The target is ribosome-binding factor A from an unclassified member of Candidatus Omnitrophota.

Target sequence: MATDKRCLRVAEFIRQEAAQVLQRLDNPDNQFFTITRVKVKKDLKSAIIYFSVLGGEEEKNETLSYLEEVSSYLRREIGKGMHIRYIPELYFRFDPSIEGSARIAELLKMAKK

Starting binder, a nanobody, with residues numbered sequentially along the chain: QVQLQESGGGLVQAGGSLTLSCAVSGLTSINIVMGWFRQAPGKEREFVAAIREITGKAYYTDSVKGRFTISRDNAKNTVFLQMNSLKPEDTAVYYCAAINTIRGSLAYKEERYRYWGQGTQVTVSS

Every structure and every effect on binding described here was computed from models, and none has been tested in the laboratory.

The first variant carried three replacements: S to H at position 29 and I to T at position 30, both in the first CDR loop, and Y to D at position 59, by the second. In the starting design, S29 hydrogen-bonded to the target's D26, I30 packed against its L25, and Y59 only grazed its E69. In the presence of these three replacements, binding to the target appeared greatly diminished in the predictions, so the starting design remained the running best. The model was too uncertain to show new contacts. One plausible contributor is the acid at 59, which would sit near the acidic E69, but the three effects cannot be separated.

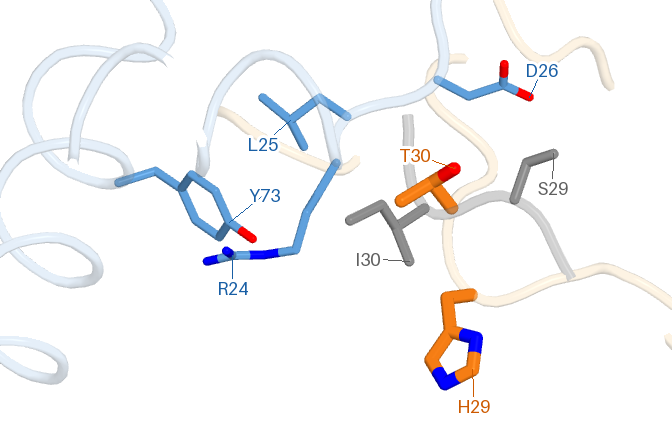
I to T at position 30 and S to H at position 29, laid onto the earlier design's pose near R24, L25, D26 and Y73 of the target, with old side chains gray, new ones orange and target residues blue. In every panel, a dashed line is a polar contact in that particular model; the discussion ignores those that don't recur across predictions.

The second variant combined S to R at position 29, R to S at position 52 in the second CDR loop, and L to R at position 106 in the third. S29 held its hydrogen bond to D26, while R52 packed on Y66 and E69 of the target and formed a salt bridge with E69. L106 made only marginal contact with D29. Predicted change in binding for the trio: a large decrease. The running best did not change. No new contacts could be read with confidence. Serine at 52 cannot carry the positive charge that paired with E69, which may explain part of the loss.

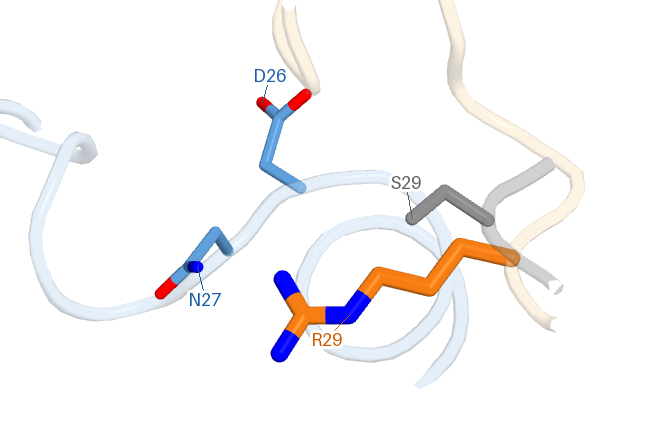
S to R at position 29, with D26 and N27 of the target.

Next came a single replacement, S to D at position 105 in the third CDR loop. S105 hydrogen-bonded to the target's E62. The replacement probably impaired binding, according to the model, and the running best stayed in place. The new side chain's contacts were not reliably resolved, but aspartate brings a negative charge close to the negative E62, and repulsion between them is a likely reason.

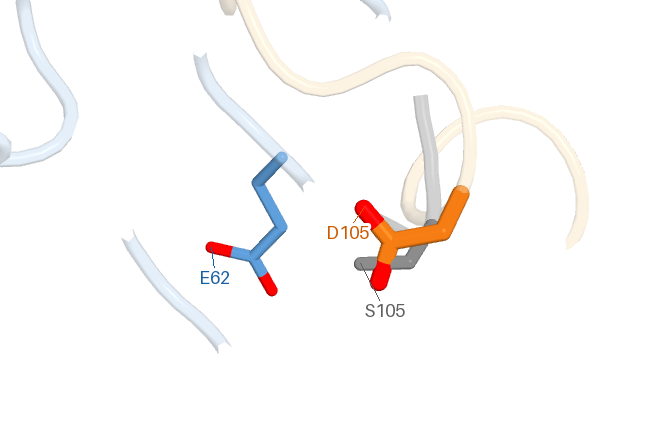
S to D at position 105, with E62 of the target.

The fourth variant changed T to G at position 55 in the second CDR loop. T55 hydrogen-bonded to the target's E69 and packed on E69 and V70. In the presence of glycine, binding to the target appeared diminished in the predictions, and the running best was kept. The modelled placement was too doubtful to interpret in detail. Glycine has no side chain with which to replace those contacts, which probably accounts for the loss.

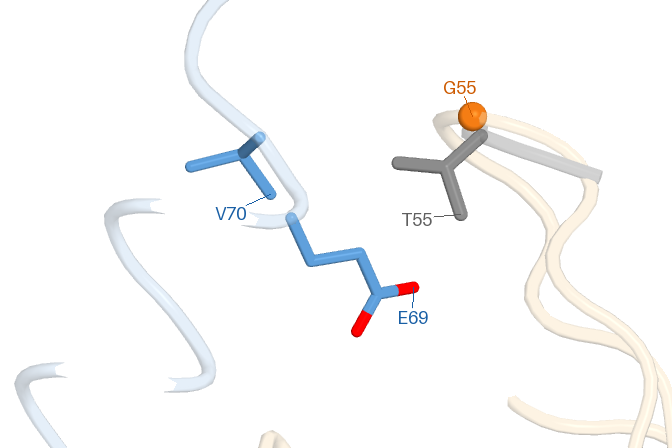
T to G at position 55, laid onto the earlier design's pose beside E69 and V70 of the target.

The fifth variant replaced Y with R at position 59, where the tyrosine lay at the fringe of the interface, just reaching E69. Predicted change in binding for Y to R at position 59: essentially none. The running best was therefore retained. The arginine settled on no lasting partner in the target. Elsewhere, R52 gained packing on V70, while N100 lost its hydrogen bond to D26 and its packing there, and R103 lost its packing on D29. These shifts do not clearly explain the level result.

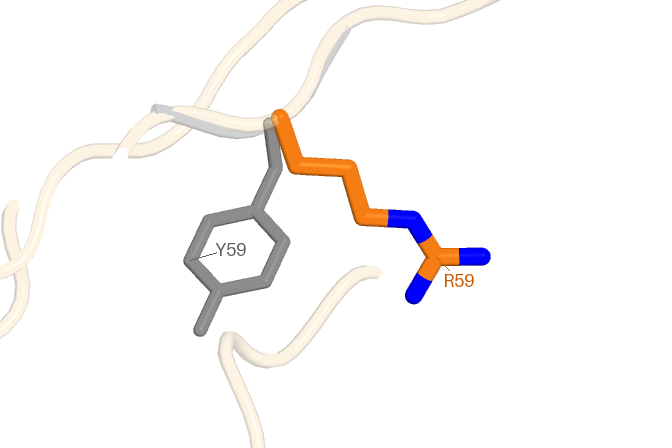
Y to R at position 59, with the old binder laid onto the new pose and no target residue close enough to be drawn.

The sixth variant brought together R to F at position 52, L to K at position 106 and R to N at position 112. R52 was still packing on Y66 and E69 and pairing its charge with E69; L106 and R112, in the third CDR loop, each had only slight contact with the target's D29. Together the three replacements probably impaired binding severely, the model suggested, and the running best held. Again, no dependable contacts emerged. Phenylalanine could offer an aromatic surface to Y66 but no charge to E69, a likely handicap, though the other two changes may also have contributed.

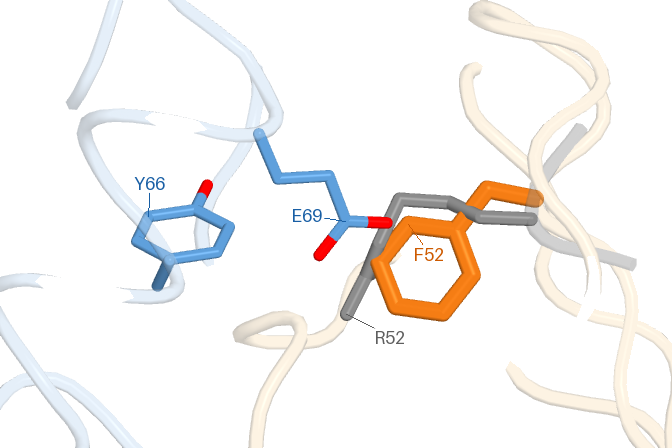
R to F at position 52, with Y66 and E69 of the target.

The seventh variant returned to position 55, this time changing T to H. The threonine's hydrogen bond to E69 and its packing on E69 and V70 were again at stake. In the presence of histidine, binding to the target appeared diminished by prediction, leaving the running best as it was. Its contacts could not be assigned with confidence. Histidine is polar but much bulkier than threonine, so it may have fitted poorly in the same space.

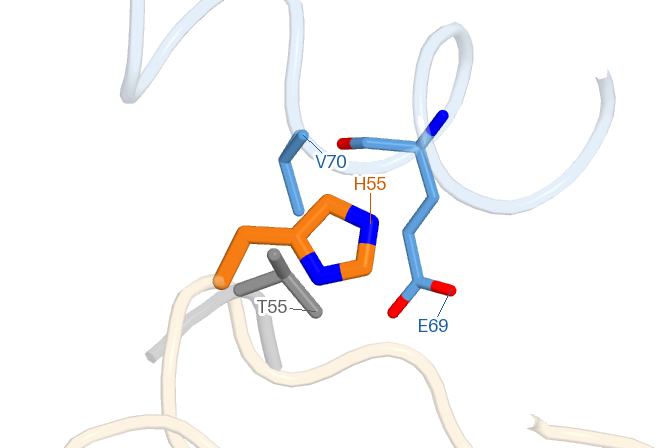
T to H at position 55, laid onto the earlier design's pose beside E69 and V70 of the target.

The eighth variant changed K to N at position 57, also in the second CDR loop, where the lysine packed on the target's E69. Predicted change in binding for K to N at position 57: a decrease. The running best was unchanged, and the model gave no trustworthy view of the asparagine's contacts. Asparagine is shorter and uncharged, so it probably suited the acidic E69 less well than lysine did.

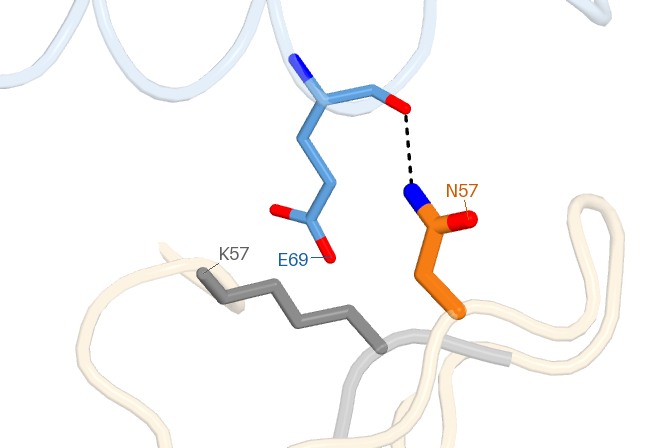
K to N at position 57, with E69 of the target.

The ninth variant placed P instead of G at position 104 in the third CDR loop. The glycine had only brushed E62. The replacement probably improved binding by a large margin, the predictions indicated, and this variant became the running best. P104 packed on S65 and Y66 of the target. Proline offers a nonpolar surface that glycine lacks, and its stiffness may also have helped to hold the loop in shape.

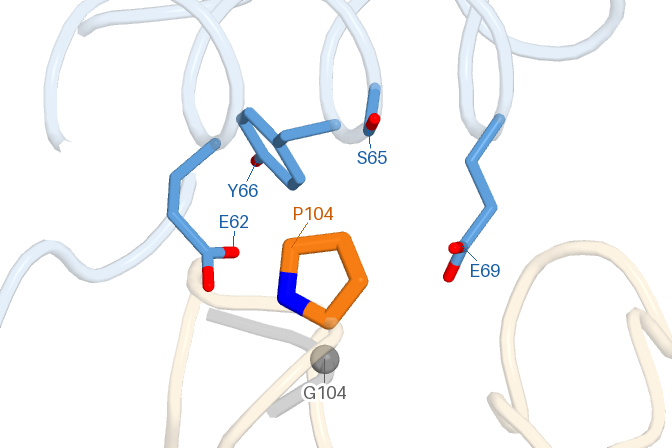
G to P at position 104, with E62, S65, Y66 and E69 of the target.

Built on that design, the tenth variant changed L to Y at position 106, a residue at the margin of the interface near D29. In the presence of tyrosine, binding to the target appeared enhanced in the model, so the replacement was carried forward. Y106 itself kept no lasting contact with the target. The gains appeared elsewhere: the side chain of N31 hydrogen-bonded to the backbone of L25, R103 formed a salt bridge with E59, and P104 also packed on E62. The benefit may therefore be indirect, but the contacts do not show how.

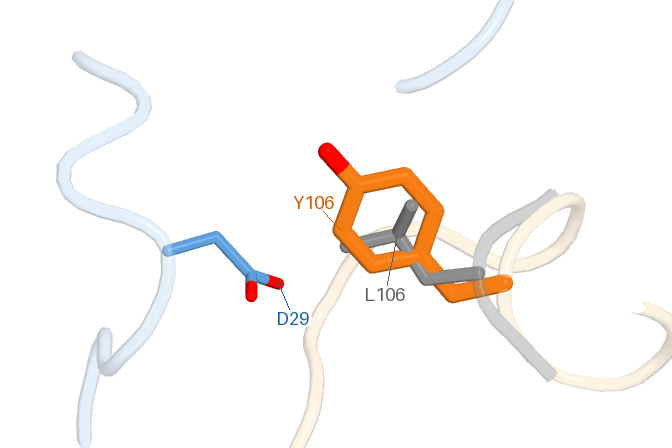
L to Y at position 106, with D29 of the target.

The eleventh variant combined N to S at position 31 in the first CDR loop with N to L at position 100 and T to S at position 101 in the third. N31 packed on L25 and hydrogen-bonded to that residue's backbone and to Y66, whereas N100 and T101 had no lasting partners in the running best. Predicted change in binding for the set: a large decrease. The running best stood. The new contacts were too uncertain to describe. Serine is shorter than asparagine and may not have reached both partners, although the other two replacements could share the blame.

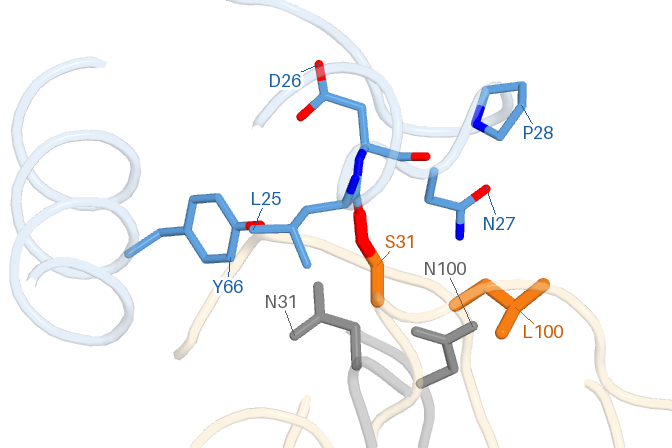
N to S at position 31 and N to L at position 100, with L25, D26, N27, P28 and Y66 of the target.

The twelfth variant made a subtle change, I to L at position 102 in the third CDR loop, where the isoleucine packed on F33 and Y66 of the target. The replacement probably impaired binding, by the model's estimate, and was not carried forward. L102 packed on N27 and Y66, and its backbone hydrogen-bonded to D29, but contact with F33 was gone. N31 also lost its packing on L25, and P104 its packing on E62. The two side chains are equally greasy but differently branched, so shape is the likelier cause.

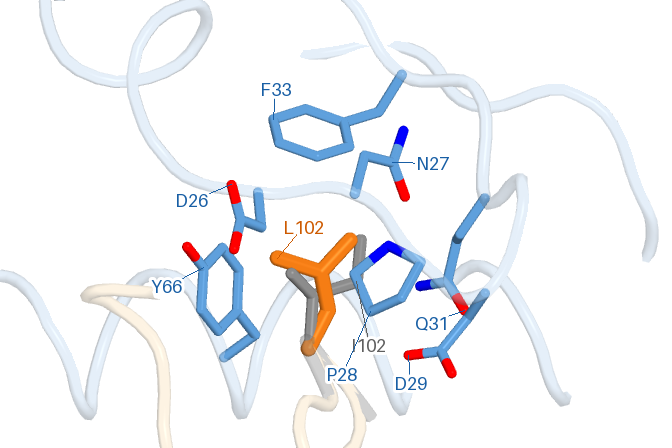
I to L at position 102, with D26, N27, P28, D29, Q31, F33 and Y66 of the target.

The thirteenth variant altered three residues by the second CDR loop: R to V at position 52, I to L at position 54 and Y to E at position 59. R52 packed on Y66 and E69 and paired with the latter's charge, I54 packed on L25 and Y73, and Y59 by now hydrogen-bonded to E69. In the presence of all three, binding to the target appeared greatly diminished in the predictions. The running best remained, and no reliable contacts were available for the variant. Removing a positive charge and adding a negative one near E69 would be expected to hurt, though the share of each change is unknown.

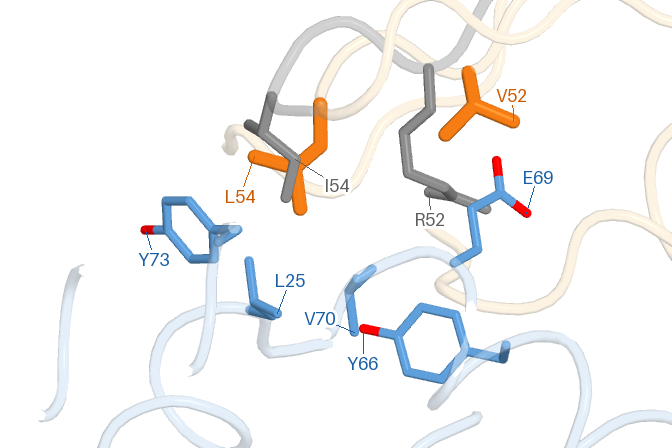
I to L at position 54 and R to V at position 52, with L25, Y66, E69, V70 and Y73 of the target.

The fourteenth variant replaced T with S at position 28 in the first CDR loop, a residue without a lasting target contact. Predicted change in binding for T to S at position 28: practically none. The running best was kept. The serine found no lasting partner either, which fits a small, conservative change away from the contacts.

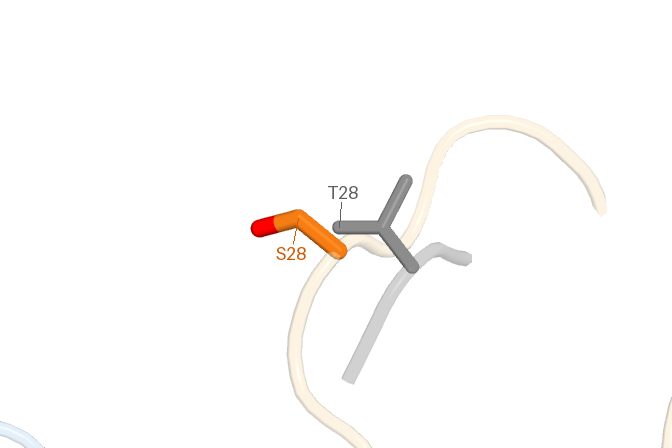
T to S at position 28, with no target residue close enough to be drawn.

The fifteenth variant joined I to D at position 54, Y to T at position 59 and P to R at position 104. I54 lay against L25 and Y73, Y59 hydrogen-bonded to E69, and P104 packed on E62, S65 and Y66. The combination probably impaired binding severely, according to the predictions, and the running best was retained. Its contacts could not be trusted. A charged aspartate is a poor substitute for isoleucine beside the greasy L25, one likely reason among three simultaneous changes.

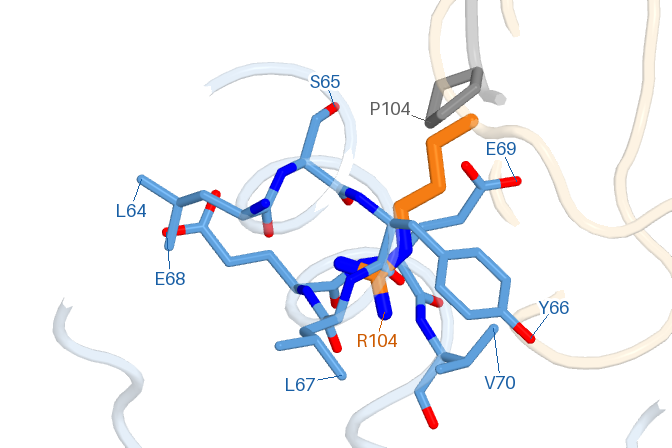
P to R at position 104, laid onto the earlier design's pose among L64, S65, Y66, L67, E68, E69 and V70 of the target.

The sixteenth variant combined I to L at position 30, N to F at position 100 and R to Y at position 103. I30 packed on L25, N100 had no lasting contact, and R103 formed a salt bridge with E59 and packed on E62. In the presence of these replacements, binding to the target appeared enhanced in the model, and the variant became the running best. L30 merely grazed R24, but F100 packed on D26, N27 and P28, and Y103 on Q31, E59 and E62. T101 gained a hydrogen bond to Q31, as did the backbone of I102; N31 switched its hydrogen bond from the backbone of L25 to that of D26, and R52 lost its packing on E69. The broader aromatic contacts may have outweighed the lost salt bridge, but the replacements were not tested separately.

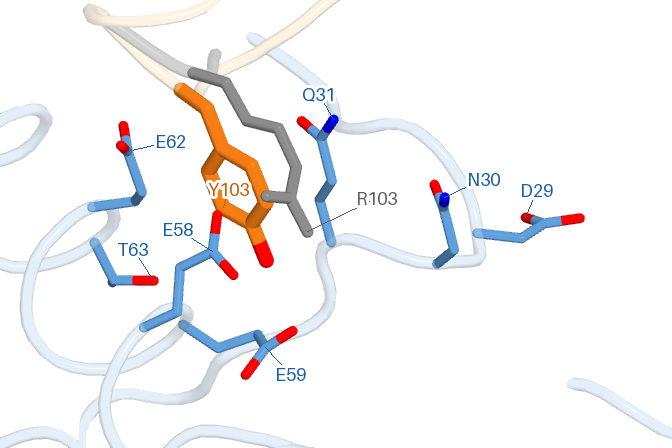
R to Y at position 103, with D29, N30, Q31, E58, E59, E62 and T63 of the target.

That variant was the best of the series, with predicted binding far better than the starting design's. It carries G to P at 104, L to Y at 106, I to L at 30, N to F at 100 and R to Y at 103.

Final binder sequence: QVQLQESGGGLVQAGGSLTLSCAVSGLTSLNIVMGWFRQAPGKEREFVAAIREITGKAYYTDSVKGRFTISRDNAKNTVFLQMNSLKPEDTAVYYCAAIFTIYPSYAYKEERYRYWGQGTQVTVSS

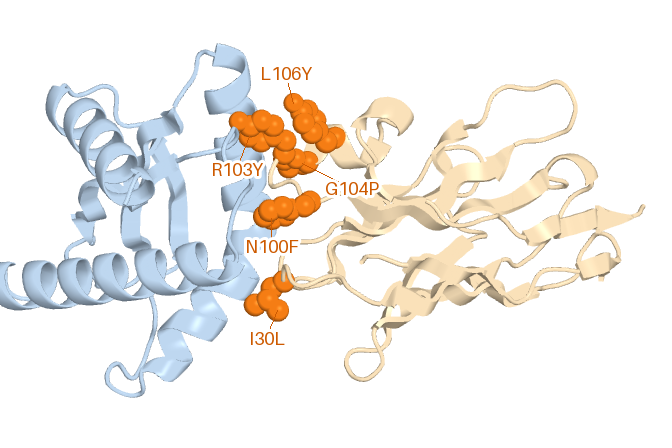
The whole final complex, with the target pale blue, the binder pale orange and the side chains that differ from the start shown as orange spheres.

For this target, the predictions favor a binder that combines greasy, aromatic and positively charged side chains, each in its own place. In the third CDR loop, proline at 104 has the clearest support, packing on E62, S65 and Y66. Isoleucine at 102 was preferred to leucine, and serine at 105, which hydrogen-bonds to E62, to aspartate. Tyrosine at 106 helped without a lasting contact of its own. Phenylalanine at 100 and tyrosine at 103 add aromatic contact with the D26 to P28 stretch and with Q31, E59 and E62, though their benefit was seen only together with leucine at 30.

In the second loop, threonine at 55 outperformed both glycine and histidine, and lysine at 57 outperformed asparagine beside E69. Arginine at 52, isoleucine at 54 and asparagine at 31 in the first loop also look worth keeping, but they were changed only in groups, so that advice is less certain. Position 59 is less clear still: arginine was tolerated there early on, before the tyrosine formed its hydrogen bond to E69. The main thing to avoid is extra negative charge facing the target's E62 and E69.